Student: What surface does this nanobody cover on its target, a putative type III secretion component from Bradyrhizobium?

The target is: MRGVMRKPDPSDDPPQHRSGPIVGSDQRDLLCALAYVYVACGQCRRALALLRLVVRARPDDVEAIRIMAYAHLANKDGAAALAAIDRLDDLDTNPASEAPLLLLRSHALRLEGQMADARRRFDQFVVARSHGGRE

The starting binder is: EVQLLESGGGLVQPGGSLRLSCAASGFTSPFYFEYWVRQAPGKGPEWVSTIIPPLGATYYADSVKGRFTISRDNSKNTLYLQMNSLRAEDTAVYYCAKDDLVRGGPDTEYRGQGTLVTVSS

Predicted complex (target, then binder):
Amino acid sequence: MRGVMRKPDPSDDPPQHRSGPIVGSDQRDLLCALAYVYVACGQCRRALALLRLVVRARPDDVEAIRIMAYAHLANKDGAAALAAIDRLDDLDTNPASEAPLLLLRSHALRLEGQMADARRRFDQFVVARSHGGRE
Amino acid sequence: EVQLLESGGGLVQPGGSLRLSCAASGFTSPFYFEYWVRQAPGKGPEWVSTIIPPLGATYYADSVKGRFTISRDNSKNTLYLQMNSLRAEDTAVYYCAKDDLVRGGPDTEYRGQGTLVTVSS
């Protein structure tokens, strides 16, 4: 039986829901989940509005920026997707993220008509997967 | 636990058609790519096609564009690859895969065991 729908609050802070741009862990999770639902319903502009709120409050939120890159690709906005992916290259130090980011970038480049670069990134992604991008 | 099972491979003559299926079971993140990769005997893996939900954006390798179609049935949680005008160079083991784009960790990829397609007269 699943009894916990939210992440534990930081034990050091009282709820700060009325104090400003700080977004708590539960609020952040809800906004990201709503953004995905809006993308699934074809309402990418609403999804991106929610994600911009999360990222403004939490500029280093790698997961939220990944959702933003995904939403931009679903919305066929290659330039905005590339911008989000560039931020992820700076912020996401997890080696396991290398292959997924190559795949994201190759699709974004294709949307922008940069076909040779898109193919190079796809080839890099294939190599990363063929060598077992996992441990 | 996510599991992927490919089916629909077999022996087909050049110019023929096959439809591959990839049935998924278990819980996945709502943020993922689904794609096909193939590996011909003695060669490295080759990306074939990707679909990105929910708008269904599709992408194809130049070698299959116009002949192959990727699709999915959300109600069955099943990914498809319709392969038409098959050629000998399409002979390969075909794998379906999912990548969870939000997590970015070591368990972000799920990959099936593959199904063999042989195009031969």

Tutor: A mostly helical face, where aromatic and aliphatic side chains mix with arginines. All structures and binding outcomes here are computed predictions, not measurements. Numbering is sequential along each chain, with no antibody scheme.

Student: Binder Ile52, in CDR2, rests against target Tyr70. Is the I52Q mutant worse at binding than the start?

Tutor: No, they're predicted to be comparable. Glutamine hydrogen-bonds to Tyr70's backbone and reaches target Leu73 and Ala74, but a bond lost at target Arg66 may offset that. The start remains the current lead.

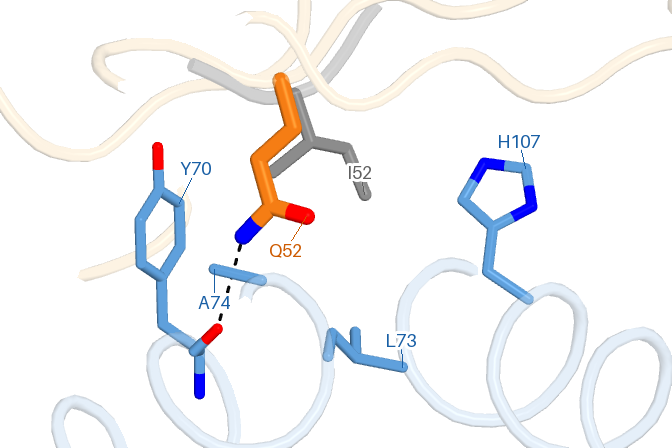
I52Q, with the old side chain gray, the new orange, and target Tyr70, Leu73, Ala74 and His107 blue. Dashes in these pictures mark polar contacts in a single prediction; the text goes by what most predictions agree on, which may be fewer bonds.

Student: In CDR1, Phe33 touches target Leu103, Leu104 and His107, while CDR3's Gly104 only grazes the target. Is binding better after F33Y/G104P?

Tutor: Far better, in the prediction, making this the current lead. The pose shifts: Tyr33 meets target Leu103 and Phe125 and hydrogen-bonds to Arg129. Pro104 settles against target Arg66, Ala96, Ser97 and Pro100, with a backbone bond to Asn94. The added hydroxyl and a stiffer loop may both help.

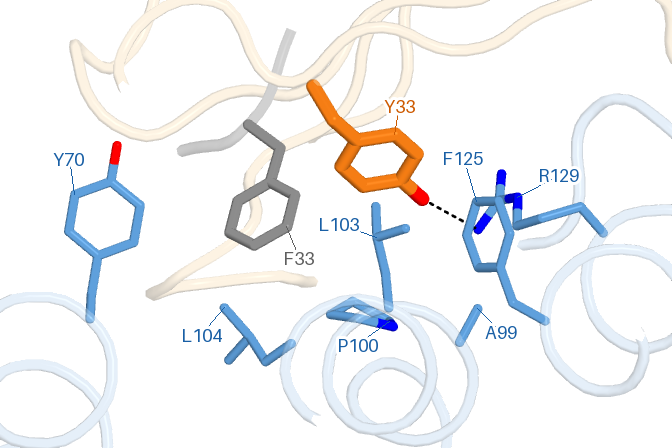
F33Y among target Leu103, Leu104, Phe125 and Arg129.

Student: CDR1's Pro30 lies against target Tyr36 and Ala40. What is the consequence of P30Q/Y33H, which also replaces the tyrosine bonded to Arg129?

Tutor: Reduced predicted binding. Gln30 finds no lasting contact, and His33 keeps some packing but loses that bond. Either loss could be responsible.

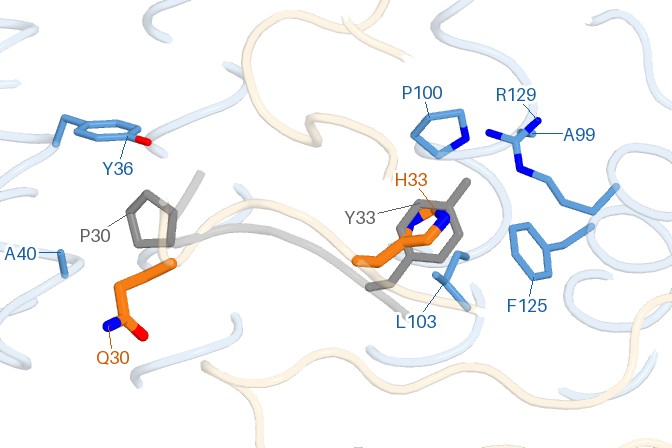
P30Q/Y33H with target Tyr36, Ala40, Phe125 and Arg129.

Student: CDR2's Leu55 contacts target Tyr70, Leu73, Ala74 and His107, and binder Pro104 sits by target Ala96. Suppose L55H/P104M were introduced?

Tutor: Binding would probably weaken greatly. His55 bonds to target Leu73's backbone but leaves Tyr70 and His107. Met104 trades the backbone bond with target Asn94 for one with Ser97. Poorer nonpolar coverage and a looser loop are plausible causes.

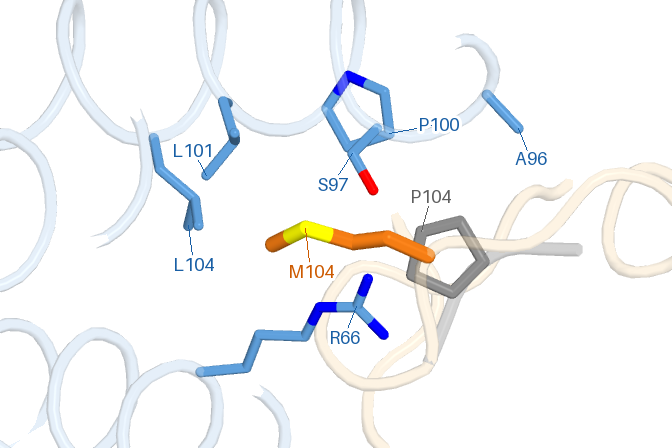
P104M beside target Arg66, Ala96, Ser97 and Pro100.

Student: CDR2's Pro54 touches target Tyr70, and CDR3's Leu101 touches target Tyr70, Pro100, Leu103 and Leu104. Does P54G/L101V tighten or loosen the modelled complex?

Tutor: It tightens it, and both changes join the current lead. Gly54 just brushes Tyr70, and Val101 keeps all those partners except Leu103, which binder Thr50 picks up. Binder Tyr59 gains a bond to target His107's backbone. Perhaps smaller residues let their neighbours settle.

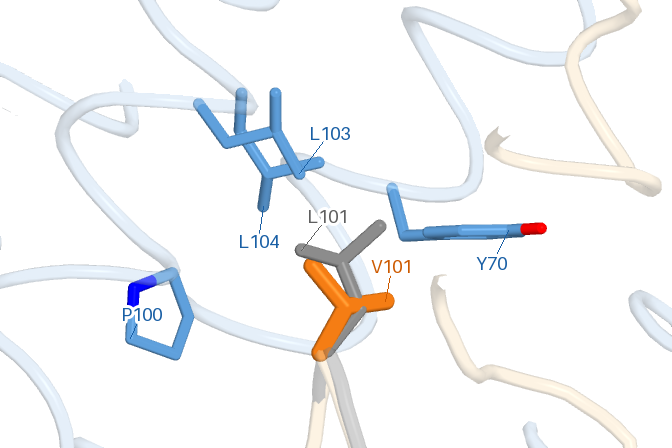
L101V among target Tyr70, Pro100, Leu103 and Leu104.

Student: CDR1's Phe31 nestles among target Tyr36, Val39, Ala40 and Tyr70. Does F31W reduce affinity?

Tutor: Yes, predicted affinity falls. Tryptophan reaches target Ile67 but gives up Val39 and Ala40, suggesting that its larger ring fits this spot less well.

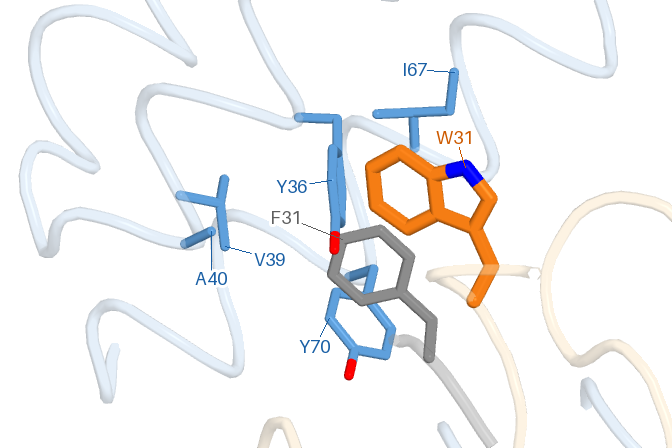
F31W with target Tyr36, Val39, Ala40, Ile67 and Tyr70.

Student: CDR2's Thr58 makes a backbone bond to target Arg110. CDR3's Val102 makes one to target Arg66 and touches Ile67 and Tyr70. Is T58D/V102Q worse than the current lead?

Tutor: Yes, far worse in the model. Both backbone bonds survive, but Gln102 swaps valine's packing for hydrogen bonds to the target backbone. These may not repay the lost nonpolar contact, though Asp58 could contribute too.

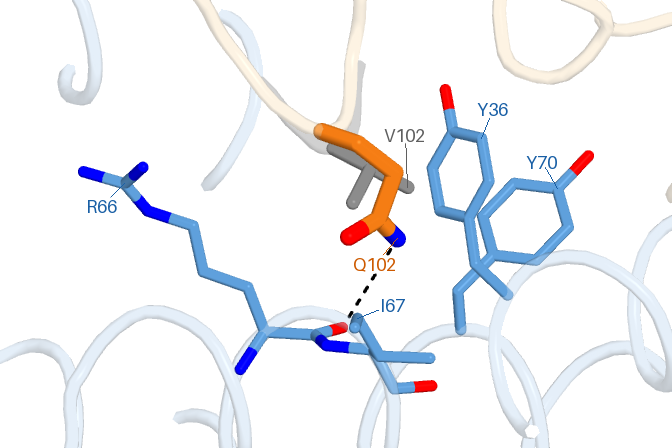
V102Q near target Tyr36, Arg66, Ile67 and Tyr70.

Student: With binder Val102 on target Ile67 and Tyr70, and binder Pro104 bonded to target Asn94, is binding better after V102Q/P104V, or not?

Tutor: It's predicted to be far worse. Gln102 touches target Tyr36 and Ile67 but misses Tyr70, while Val104 loses the Asn94 bond and contact with target Pro100. The recurring glutamine looks suspect, although neither mutant isolates it.

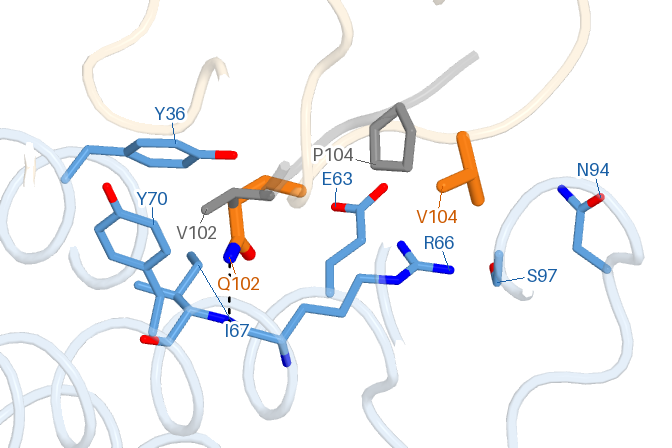
V102Q/P104V with target Tyr36, Ile67, Tyr70 and Asn94.

Student: Binder Tyr33 leans on target Leu103 and Phe125 and bonds to Arg129. How would you summarise Y33E?

Tutor: Weaker computed binding. Glutamate keeps the first two contacts and forms a salt bridge with Arg129, but binder Tyr35 loses its bond to that arginine. The charge apparently cannot replace a ring with a hydroxyl, perhaps because burying it is costly.

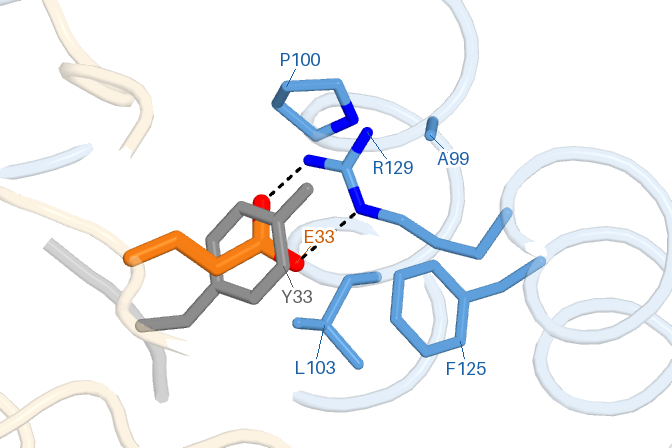
Y33E beside target Leu103, Phe125 and Arg129.

Student: CDR1's Tyr35 bonds to target Arg129, and binder Val101 meets target Tyr70, Pro100 and Leu104. What would happen with Y35D/V101M?

Tutor: Little change is expected, so the current lead stays. Asp35 makes a salt bridge with Arg129, and Met101 exchanges target Pro100 for Leu103. Each may preserve its predecessor's role, or their effects may cancel.

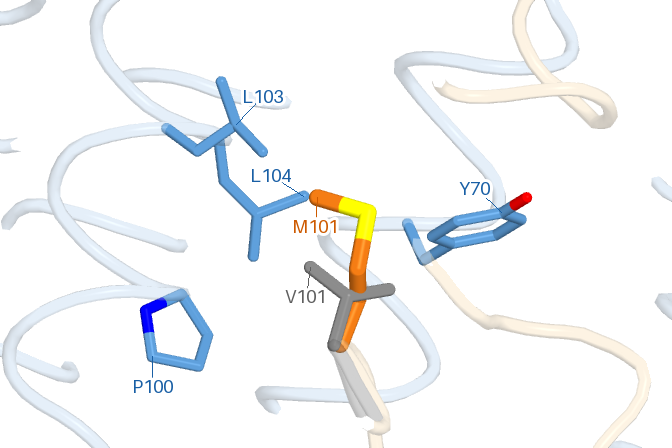
V101M among target Tyr70, Pro100, Leu103 and Leu104.

Student: CDR1's Ser29 skims target Tyr36, while binder Val102 covers target Ile67 and Tyr70. Does S29F/V102E tighten or loosen the modelled complex?

Tutor: It loosens it greatly. Phe29 still hardly reaches Tyr36, and Glu102 retains only Ile67, losing the backbone bond to target Arg66 as well. A charge on a nonpolar patch seems the likelier cause, though the changes come together.

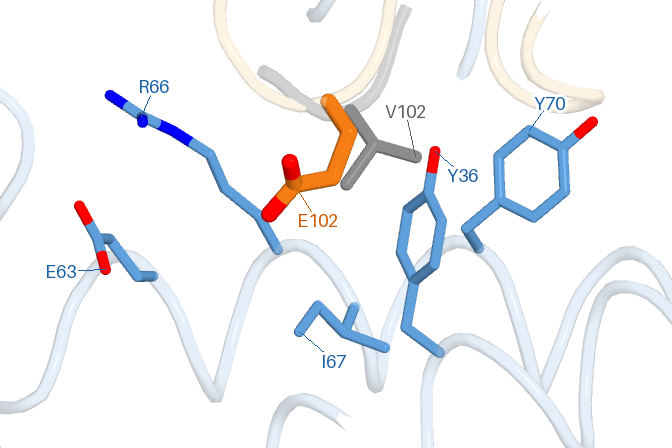
V102E near target Glu63, Arg66, Ile67 and Tyr70.

Student: Binder Phe31 and Leu55 both touch target Tyr70 and nonpolar residues nearby. Does F31T/L55H reduce affinity?

Tutor: Yes, the predicted drop is large. The pose shifts, with Thr31 bonding to target Tyr36 but losing Val39 and Ala40, and His55 retaining only target Ala74. Removing hydrophobic packing at both sites probably unseats the binder.

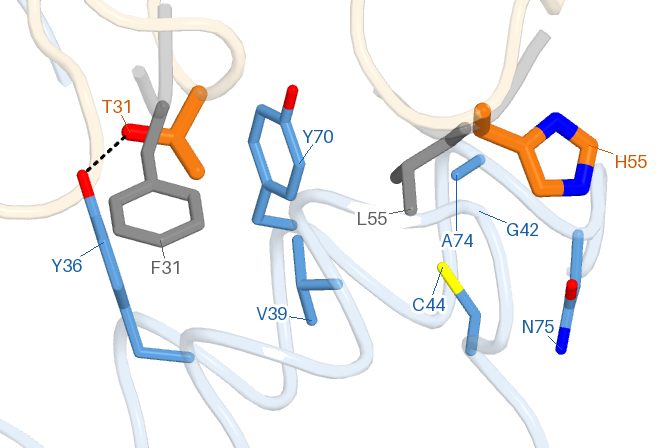
F31T/L55H, with the old binder laid onto the new pose, near target Tyr36, Val39, Tyr70 and Ala74.

Student: Target Arg129 has a hydrogen bond with binder Tyr35 and a salt bridge with CDR3's Asp99. Is Y35F/D99E worse than the current lead?

Tutor: Yes, it's predicted to be worse. Glu99 keeps the bridge, but Phe35 can only lean on the arginine. The missing hydroxyl may matter, as may the longer acid.

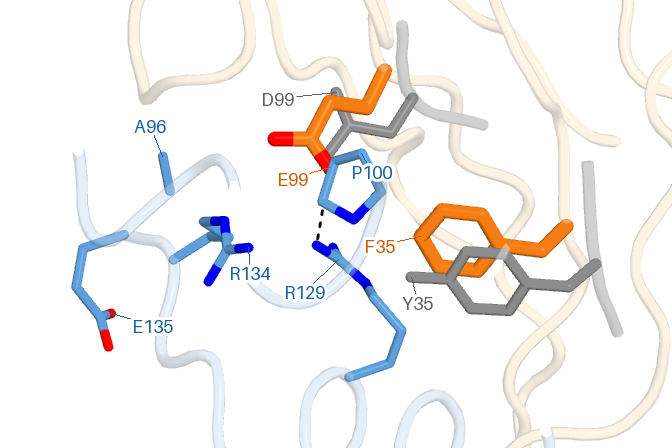
Y35F/D99E with target Pro100, Arg129 and Arg134.

Student: Binder Pro30 rests on target Tyr36 and Ala40. Is binding better after P30L?

Tutor: Better, yes, in the model, so this becomes the current lead. Leucine touches the same residues, and binder Val102 loses its backbone bond to target Arg66, so the contacts don't explain the gain.

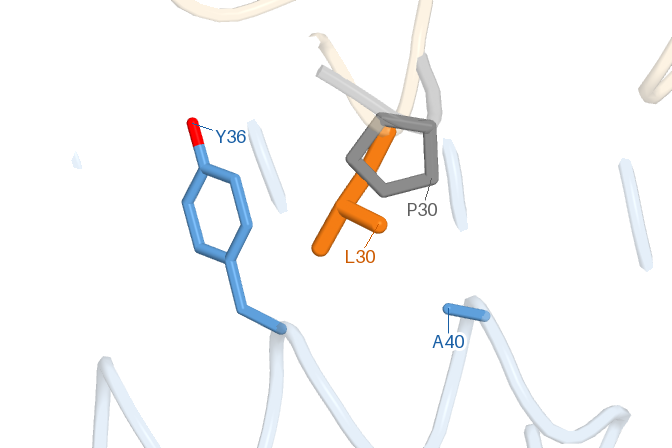
P30L beside target Tyr36 and Ala40.

Student: CDR3's Arg103 lies against target Tyr36 and forms a salt bridge with target Glu63. What does R103G mean for binding?

Tutor: A predicted reduction. Glycine loses both contacts and scarcely reaches target Arg66. The lost charge pair and packing probably matter, and the loop may also become floppier.

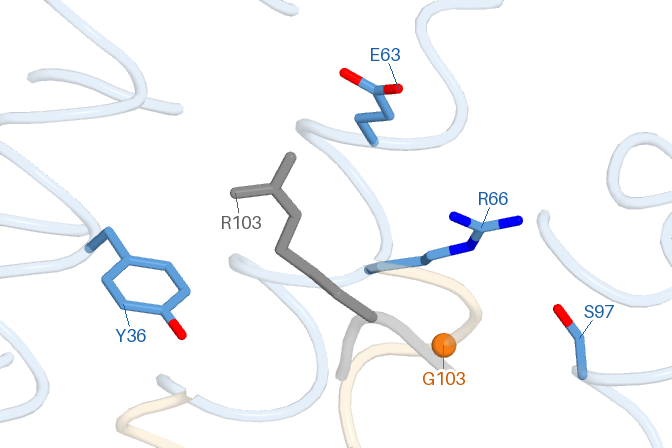
R103G with target Tyr36, Glu63, Arg66 and Ser97.

Student: Which design ranks best overall?

Tutor: The one carrying P30L/F33Y/P54G/L101V/G104P, predicted to bind far better than the start.

Its sequence is: EVQLLESGGGLVQPGGSLRLSCAASGFTSLFYYEYWVRQAPGKGPEWVSTIIPGLGATYYADSVKGRFTISRDNSKNTLYLQMNSLRAEDTAVYYCAKDDVVRPGPDTEYRGQGTLVTVSS

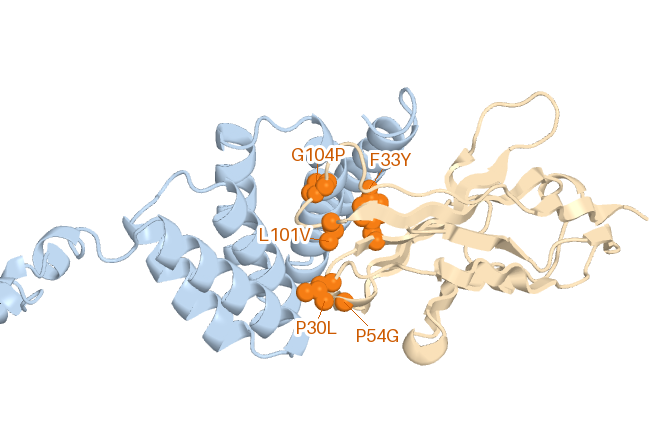
The whole final complex, target pale blue and binder pale orange, with side chains that differ from the start as orange spheres.

Student: So what does this target want from a binder?

Tutor: The predictions favor well-sized hydrophobic side chains around target Tyr70: binder Phe31, Leu55, Val101 and Val102, with Leu30 on target Tyr36 and Ala40. They favor polar partners for target Arg129, supplied by binder Tyr33, Tyr35, Asp99 and Glu109, and a positive charge, binder Arg103, opposite target Glu63. Binder Pro104, Gly54 and Val101 belong to improved pairs, so their individual worth is uncertain.

On the binder, the predictions argue against tryptophan at 31, glutamate at 33 and glycine at 103. Paired changes also warn against polar residues at 30, 31, 55 and 102, and against replacing Pro104. Here, a new hydrogen bond seldom appears to make up for lost hydrophobic packing.